# Side-chain changes in a minibinder against a DUF2153 protein

The target is a DUF2153 domain-containing protein from a Candidatus Bathyarchaeota archaeon.

Target sequence: MWDLMTFYRYVDYLLKERKNLEEKLKTMSKAEMIRFGRQLIATYQQSLKGFDEWFTNYGIMEKMEPELVRDIVLNLMNIGFELLRYDRDVTMMWLEREQKELKRKKEEEERKRQTSII

Starting binder sequence: MSKKEKARKEKAERHIEEIKKIFERIKKMDDPELAKRLVEPLAPLFSVMAFSLGSLEEAKKVLEIIMDAREKLS

Structure prediction before any mutation:
Amino acid sequence: MWDLMTFYRYVDYLLKERKNLEEKLKTMSKAEMIRFGRQLIATYQQSLKGFDEWFTNYGIMEKMEPELVRDIVLNLMNIGFELLRYDRDVTMMWLEREQKELKRKKEEEERKRQTSII
Amino acid sequence: MSKKEKARKEKAERHIEEIKKIFERIKKMDDPELAKRLVEPLAPLFSVMAFSLGSLEEAKKVLEIIMDAREKLS
């Protein structure tokens, strides 16, 4: 099961690699991208679960300054939108690859039918 | 540097500064035990943000801020 310590160790591993994070993400396989996305989502869910007590308990909520609450909520929203954008971008990338592969397979099958007559 | 890369860096620096300010406000809370408890859900949130910044240098800055906050408030 994913936890915060596992996330920090994975990030620390990436930071110790000589390749930057952007290059690592570009070279990841489909399976690695899915696993990475699930780790990010699990970490975000861990944050949401931790804030549940804060936002549903008036006694705790009243001890936070309004600006602090606002900034926390904005970060939750913005990071959540970034995770959705990541998922969309990965999905579109793999759909495009599948379309190109299907086109190549159709062209190969057409060549095989033509050569079988000769 | 391209306009797109400059805009990305400026946005990342604003996010990093926002994180610093959030932890500074938490340190100033009148209830230090409650301040410690607030860091717990923020650490995973900002860890996800570190990956979204798009560069190793900026991700390292965010992770250093998180680790420092957990150490000083724990």

Every structure and judgment of binding here comes from prediction, and none has been measured.

## The flanking helices and the patch around target Trp54

The first design changes binder Arg70 to Lys, and its predicted binding is about level with that of the starting sequence, which remains the reference for comparison. In the third helix, Arg70 only grazes target Leu4, whereas Lys rests against it. Binder Arg25 also gains contact with target Leu68. One long, positive side chain seems to serve as well as the other at this peripheral position.

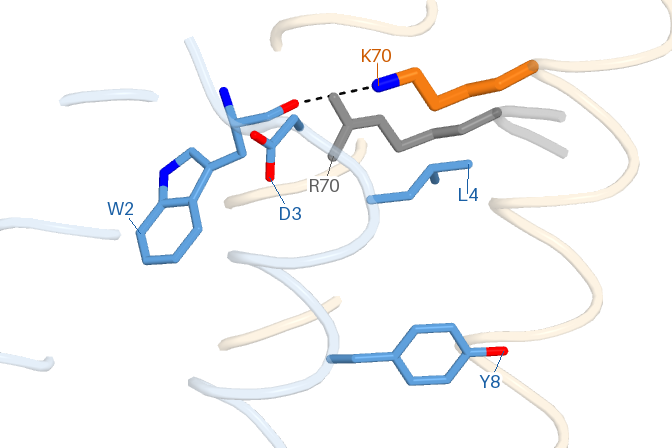
Binder Arg70 to Lys near target Leu4 and Tyr8, with the old side chain gray, the new one orange and target residues blue. Dashes in these pictures mark polar contacts in a single prediction; the description keeps to bonds found in a majority of the models.

Changing Arg25 to His, Leu38 to Phe and Leu56 to Val gives a poorer predicted binder, so the reference stays. Binder Arg25 forms salt bridges from the first helix to target Glu67 and Asp71, which the shorter, mostly neutral His would struggle to keep. Binder Leu38 lies against target Trp54, Met64 and Ile72, and binder Leu56 meets target Leu15. The variant cannot be placed reliably on the target, and no single change can be blamed.

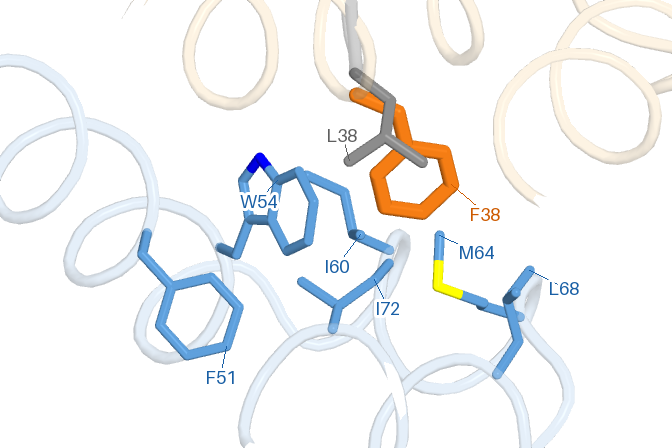
Binder Leu38 to Phe among target Trp54, Met64 and Ile72.

## Hydrophobic contacts of the middle helix

With Leu45 to Phe alone, the design is expected to be a much weaker binder. In the reference, this middle-helix leucine nestles among target Tyr44, Asn75, Leu76 and Ile79. Phe yields no dependable model of the complex. Since it is also hydrophobic, the likely difficulty is fitting a larger, rigid ring into this space.

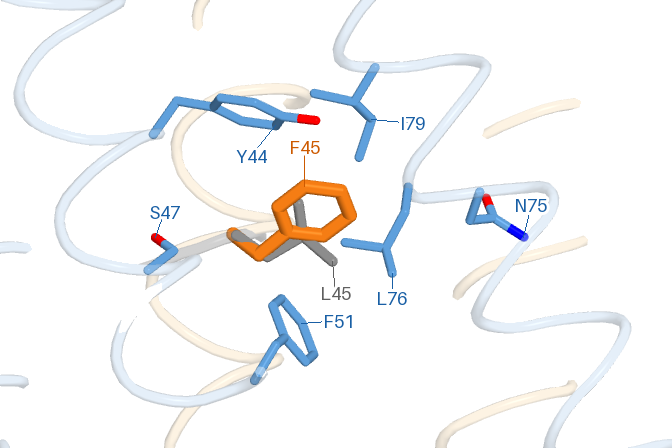
Binder Leu45 to Phe beside target Tyr44, Asn75, Leu76 and Ile79.

Leu38 to Glu likewise makes a far poorer predicted binder. The leucine covers the largely nonpolar patch of target Trp54, Met64 and Ile72, and with Glu the binding arrangement becomes uncertain. Burying a carboxylate there would probably cost it its surrounding water with little in return.

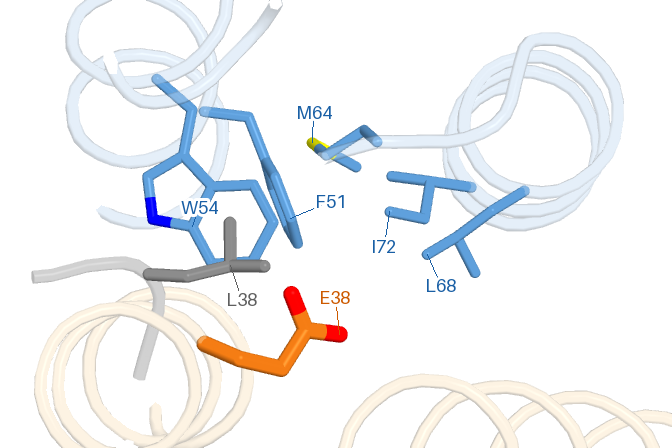
Binder Leu38 to Glu near target Trp54, Met64 and Ile72.

The next design combines Leu45 to Val, Ser55 to Gly and Arg70 to Gln, and is expected to bind much more weakly. Binder Ser55, in a loop, has no persistent target contact, and Arg70 has very little. Shortening Leu45 is thus the obvious suspect, although Gly could also loosen the loop. No trustworthy complex emerges to separate these effects.

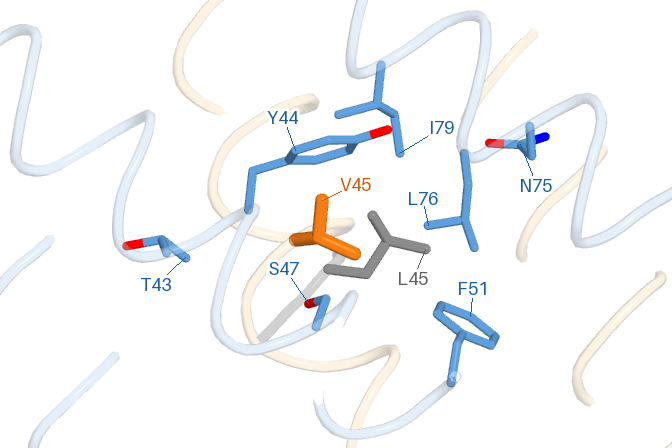
Binder Leu45 to Val among target Tyr44, Leu76 and Ile79.

A poorer predicted binder also results from Leu45 to Thr, again without a settled position on the target. Thr is shorter than Leu and branches close to the backbone, so it may not reach as well toward target Tyr44 and Leu76. It also brings a hydroxyl into mostly hydrophobic surroundings.

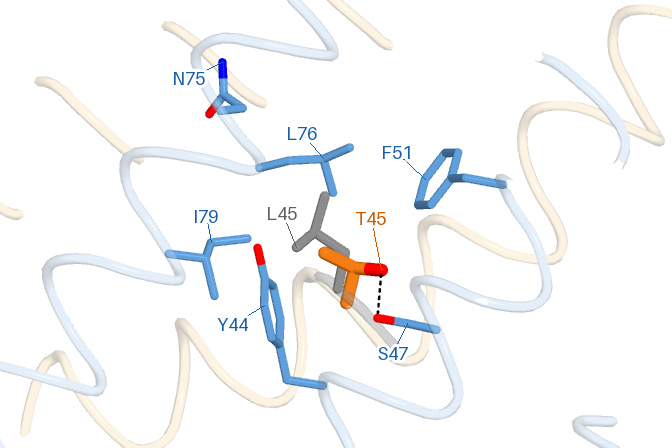
Binder Leu45 to Thr near target Tyr44, Leu76 and Ile79.

## The middle helix and its neighbors

Together, Val48 to Thr, Ala50 to Phe and Ile66 to Leu are expected to make a much weaker binder. Binder Val48 sits against target Thr43, Tyr44, Ile79 and Leu83, while binder Ile66 touches target Tyr8 and binder Ala50 has no lasting partner. Added polarity at position 48 or bulk at position 50 could be responsible, but the complex is too uncertain to say.

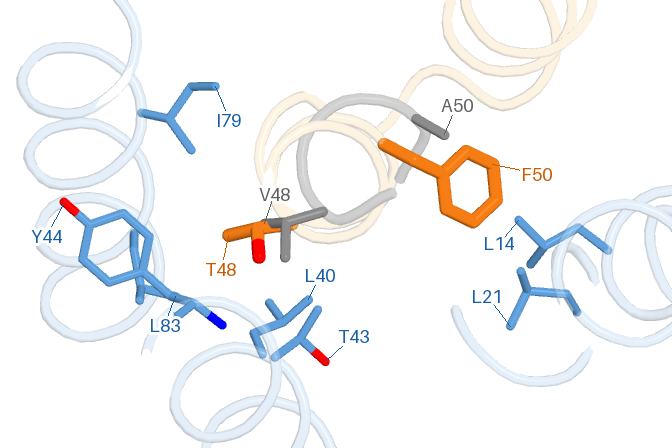
Binder Val48 to Thr and Ala50 to Phe, with target Leu40, Tyr44, Ile79 and Leu83.

The design carrying Leu34 to Gln, Leu42 to Met and Ser47 to Tyr is a far poorer predicted binder. In the reference, binder Leu34 contacts target Trp54 and Lys63, and binder Leu42 contacts target Phe51 and Ile72. Binder Ser47 touches target Phe7 and hydrogen-bonds to target Tyr8. Gln may weaken a nonpolar contact and Tyr may crowd the serine's site, though no reliable structure supports either reading.

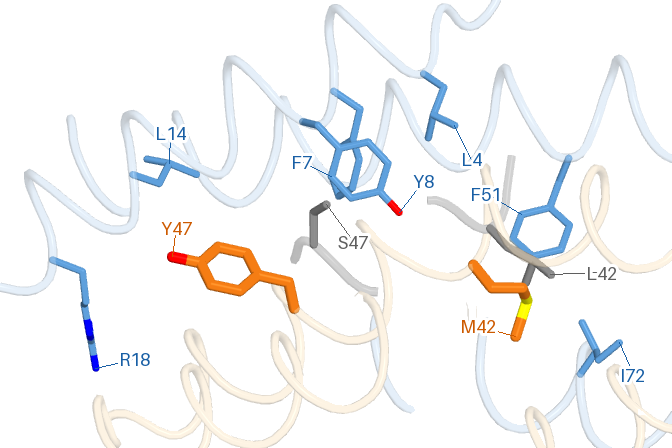
Binder Ser47 to Tyr and Leu42 to Met, with target Phe7, Tyr8, Phe51 and Ile72.

For Leu45 to Gln, Ser47 to Asp and Gly54 to Ala, the expectation is again a much weaker binder. Binder Gly54 is a loop residue without steady target contact. The other changes put an amide where leucine meets target Leu76 and Ile79, and a charge beside target Phe7. Either could explain why the prediction finds no convincing fit.

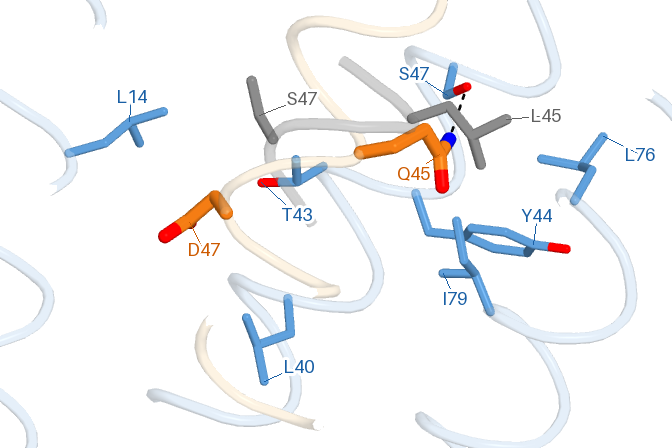
Binder Leu45 to Gln and Ser47 to Asp, with target Tyr44, Leu76 and Ile79.

Combining Arg8 to Asn, Ser47 to Tyr and Leu63 to Phe produces a far poorer predicted binder whose placement is unresolved. Binder Arg8 makes no consistent target contact, while binder Ser47 and Leu63 both meet target Tyr8. Tyr47 has now appeared in two unfavorable combinations, which casts suspicion on it without isolating its effect.

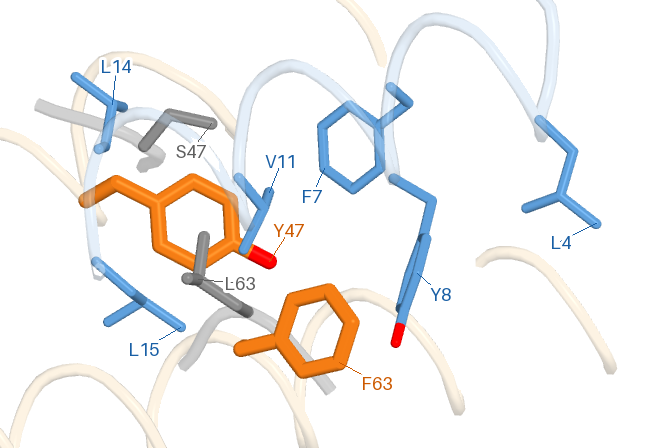
Binder Ser47 to Tyr and Leu63 to Phe near target Phe7, Tyr8 and Val11.

On its own, Leu45 to Val is expected to be a weaker binder, and the binder shifts on the target. Val keeps target Leu76 and Ile79, loses Tyr44 and Asn75, and now touches target Ser47, with a backbone hydrogen bond as well. Binder Leu34, Pro44 and Val48 lose contact with target Trp54, Thr43 and Tyr44, respectively. Gains along the first helix, including a salt bridge from binder Lys11 to target Glu82, apparently do not compensate. Leucine's length and shape seem to help seat the whole binder.

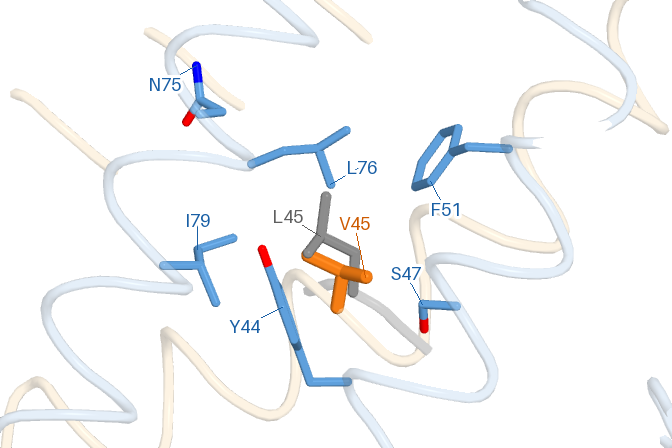
Binder Leu45 to Val beside target Tyr44, Ser47, Leu76 and Ile79.

Arg8 to Met, Asp31 to Val and Arg70 to Lys together give a far poorer predicted binder, with no credible arrangement of the complex. Val cannot keep the salt bridge from binder Asp31, in the first loop, to target Lys63. Lys70 was neutral alone, so suspicion falls on positions 8 and 31. The starting sequence is still the reference.

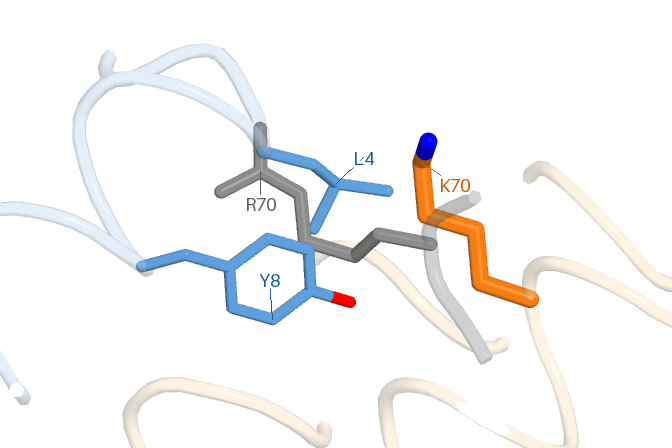
Binder Arg70 to Lys near target Leu4 and Tyr8.

## The first helix, the adjoining loop and the face around target Phe7

Changing His15 to Lys gives a better predicted binder, which becomes the reference. Neither residue holds a steady target contact from this first-helix position, so local contacts do not explain the gain. Elsewhere, binder Arg25 adds a hydrogen bond to the backbone of target Glu67 and a contact with target Leu68, and binder Pro44 reaches target Trp2. The effect may be indirect, perhaps through charge or lysine's greater tendency to form helices.

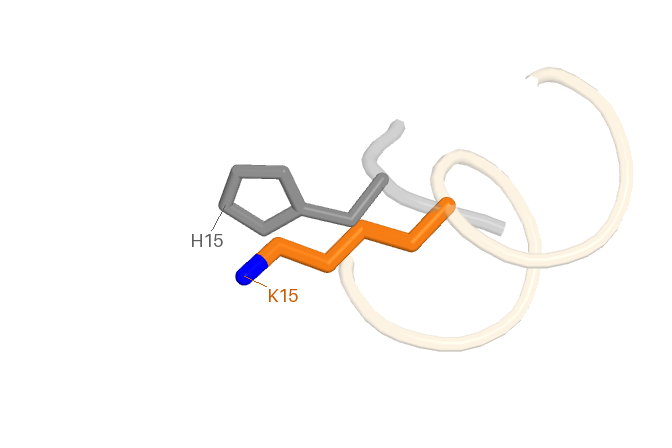
Binder His15 to Lys, with no target residue close enough to be drawn.

Against this reference, Asp31 to Glu is expected to be a weaker binder and is not kept. Glu still touches target Lys63 but loses the salt bridge. The backbone hydrogen bond made by binder Arg25 and the contact between binder Pro44 and target Trp2 also disappear. With charge conserved, the extra methylene probably misplaces the carboxylate.

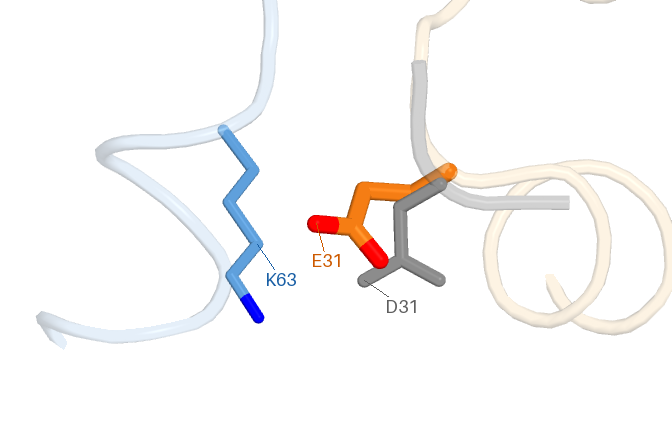
Binder Asp31 to Glu beside target Lys63.

The design with Ser47 to Thr, Glu57 to Phe and Leu63 to Phe is a better predicted binder and becomes the reference, retaining Lys15. Thr keeps the serine's contact with target Phe7 and adds target Thr43. Phe57 reaches target Leu15, where Glu had no steady partner. Leu63 touched target Phe7 and Val11 in the preceding reference, and Phe extends this to Leu4 and Tyr8. Binder Leu56 gains target Val11, Leu14 and Asn20, while binder Pro44 and Phe51 lose target Trp2 and Leu21, respectively. Broader hydrophobic coverage plausibly explains the gain, though no change earns individual credit. Phe63 also appeared in the unfavorable design with Asn8 and Tyr47, so its context evidently matters.

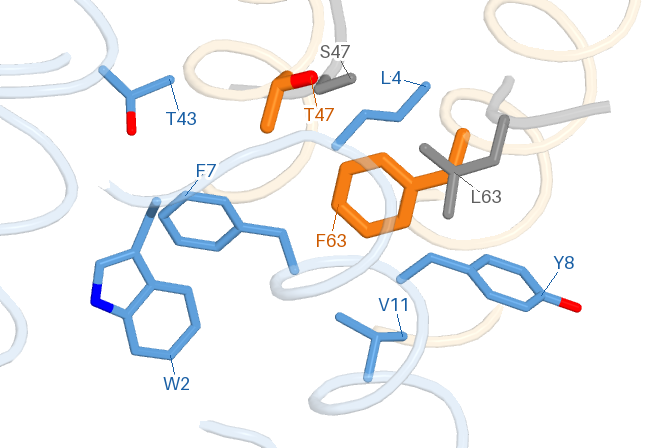
Binder Leu63 to Phe and Ser47 to Thr, with target Leu4, Phe7, Tyr8, Val11 and Thr43.

Adding Ile22 to Leu, Glu40 to Asn and Met49 to Gly is expected to make a much weaker binder, leaving the reference unchanged. Binder Ile22 only brushes target Leu68 and Asn75, and binder Glu40 has no regular contact. Gly removes the side chain that meets target Ile79 and may destabilize the middle helix. This is a plausible cause, but the variant has no reliable modelled complex.

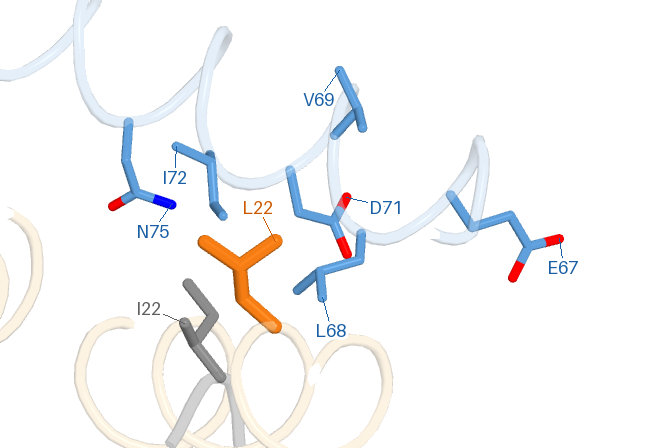
Binder Ile22 to Leu, laid onto the earlier design's pose, near target Leu68, Ile72 and Asn75.

## The interface as a whole

The best design carries His15 to Lys, Ser47 to Thr, Glu57 to Phe and Leu63 to Phe, and is a far better predicted binder than the start. In its confidently modelled complex, binder Lys15 does form a salt bridge with target Glu82, and binder Lys60 forms another with target Asp12.

Final binder sequence: MSKKEKARKEKAERKIEEIKKIFERIKKMDDPELAKRLVEPLAPLFTVMAFSLGSLFEAKKVFEIIMDAREKLS

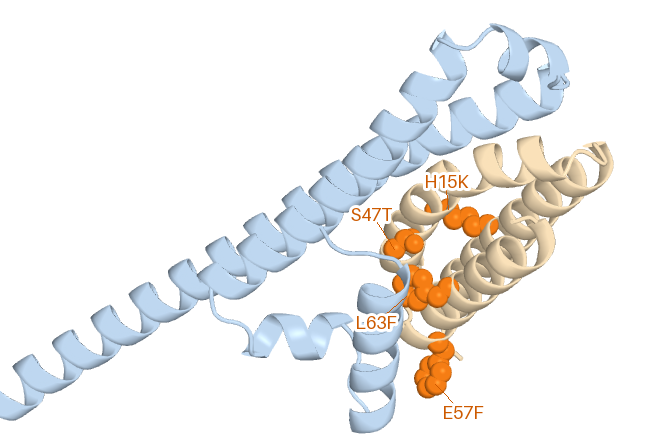
The final complex, with the target pale blue, the binder pale orange and side chains that differ from the start as orange spheres.

The predictions favor a hydrophobic middle helix. The clearest preferences are leucine at binder position 45, among target Tyr44, Leu76 and Ile79, and a nonpolar residue such as leucine at position 38, against target Trp54 and Met64. Binder Leu42, Val48, Met49 and Phe51 extend this surface, though none is tested alone. As a group, a small Thr47 and aromatic Phe57 and Phe63 suit the target face running from Leu4 to Leu15. Around the edges, the models favor Lys15, the short Asp31 opposite target Lys63 and, less certainly, Arg25 opposite target Asp71.

The predictions argue against enlarging or shortening Leu45, charging position 38 or lengthening Asp31. On the weaker evidence of combined changes, they also discourage a bulky or acidic residue at position 47, a polar one at 48 and glycine at 49.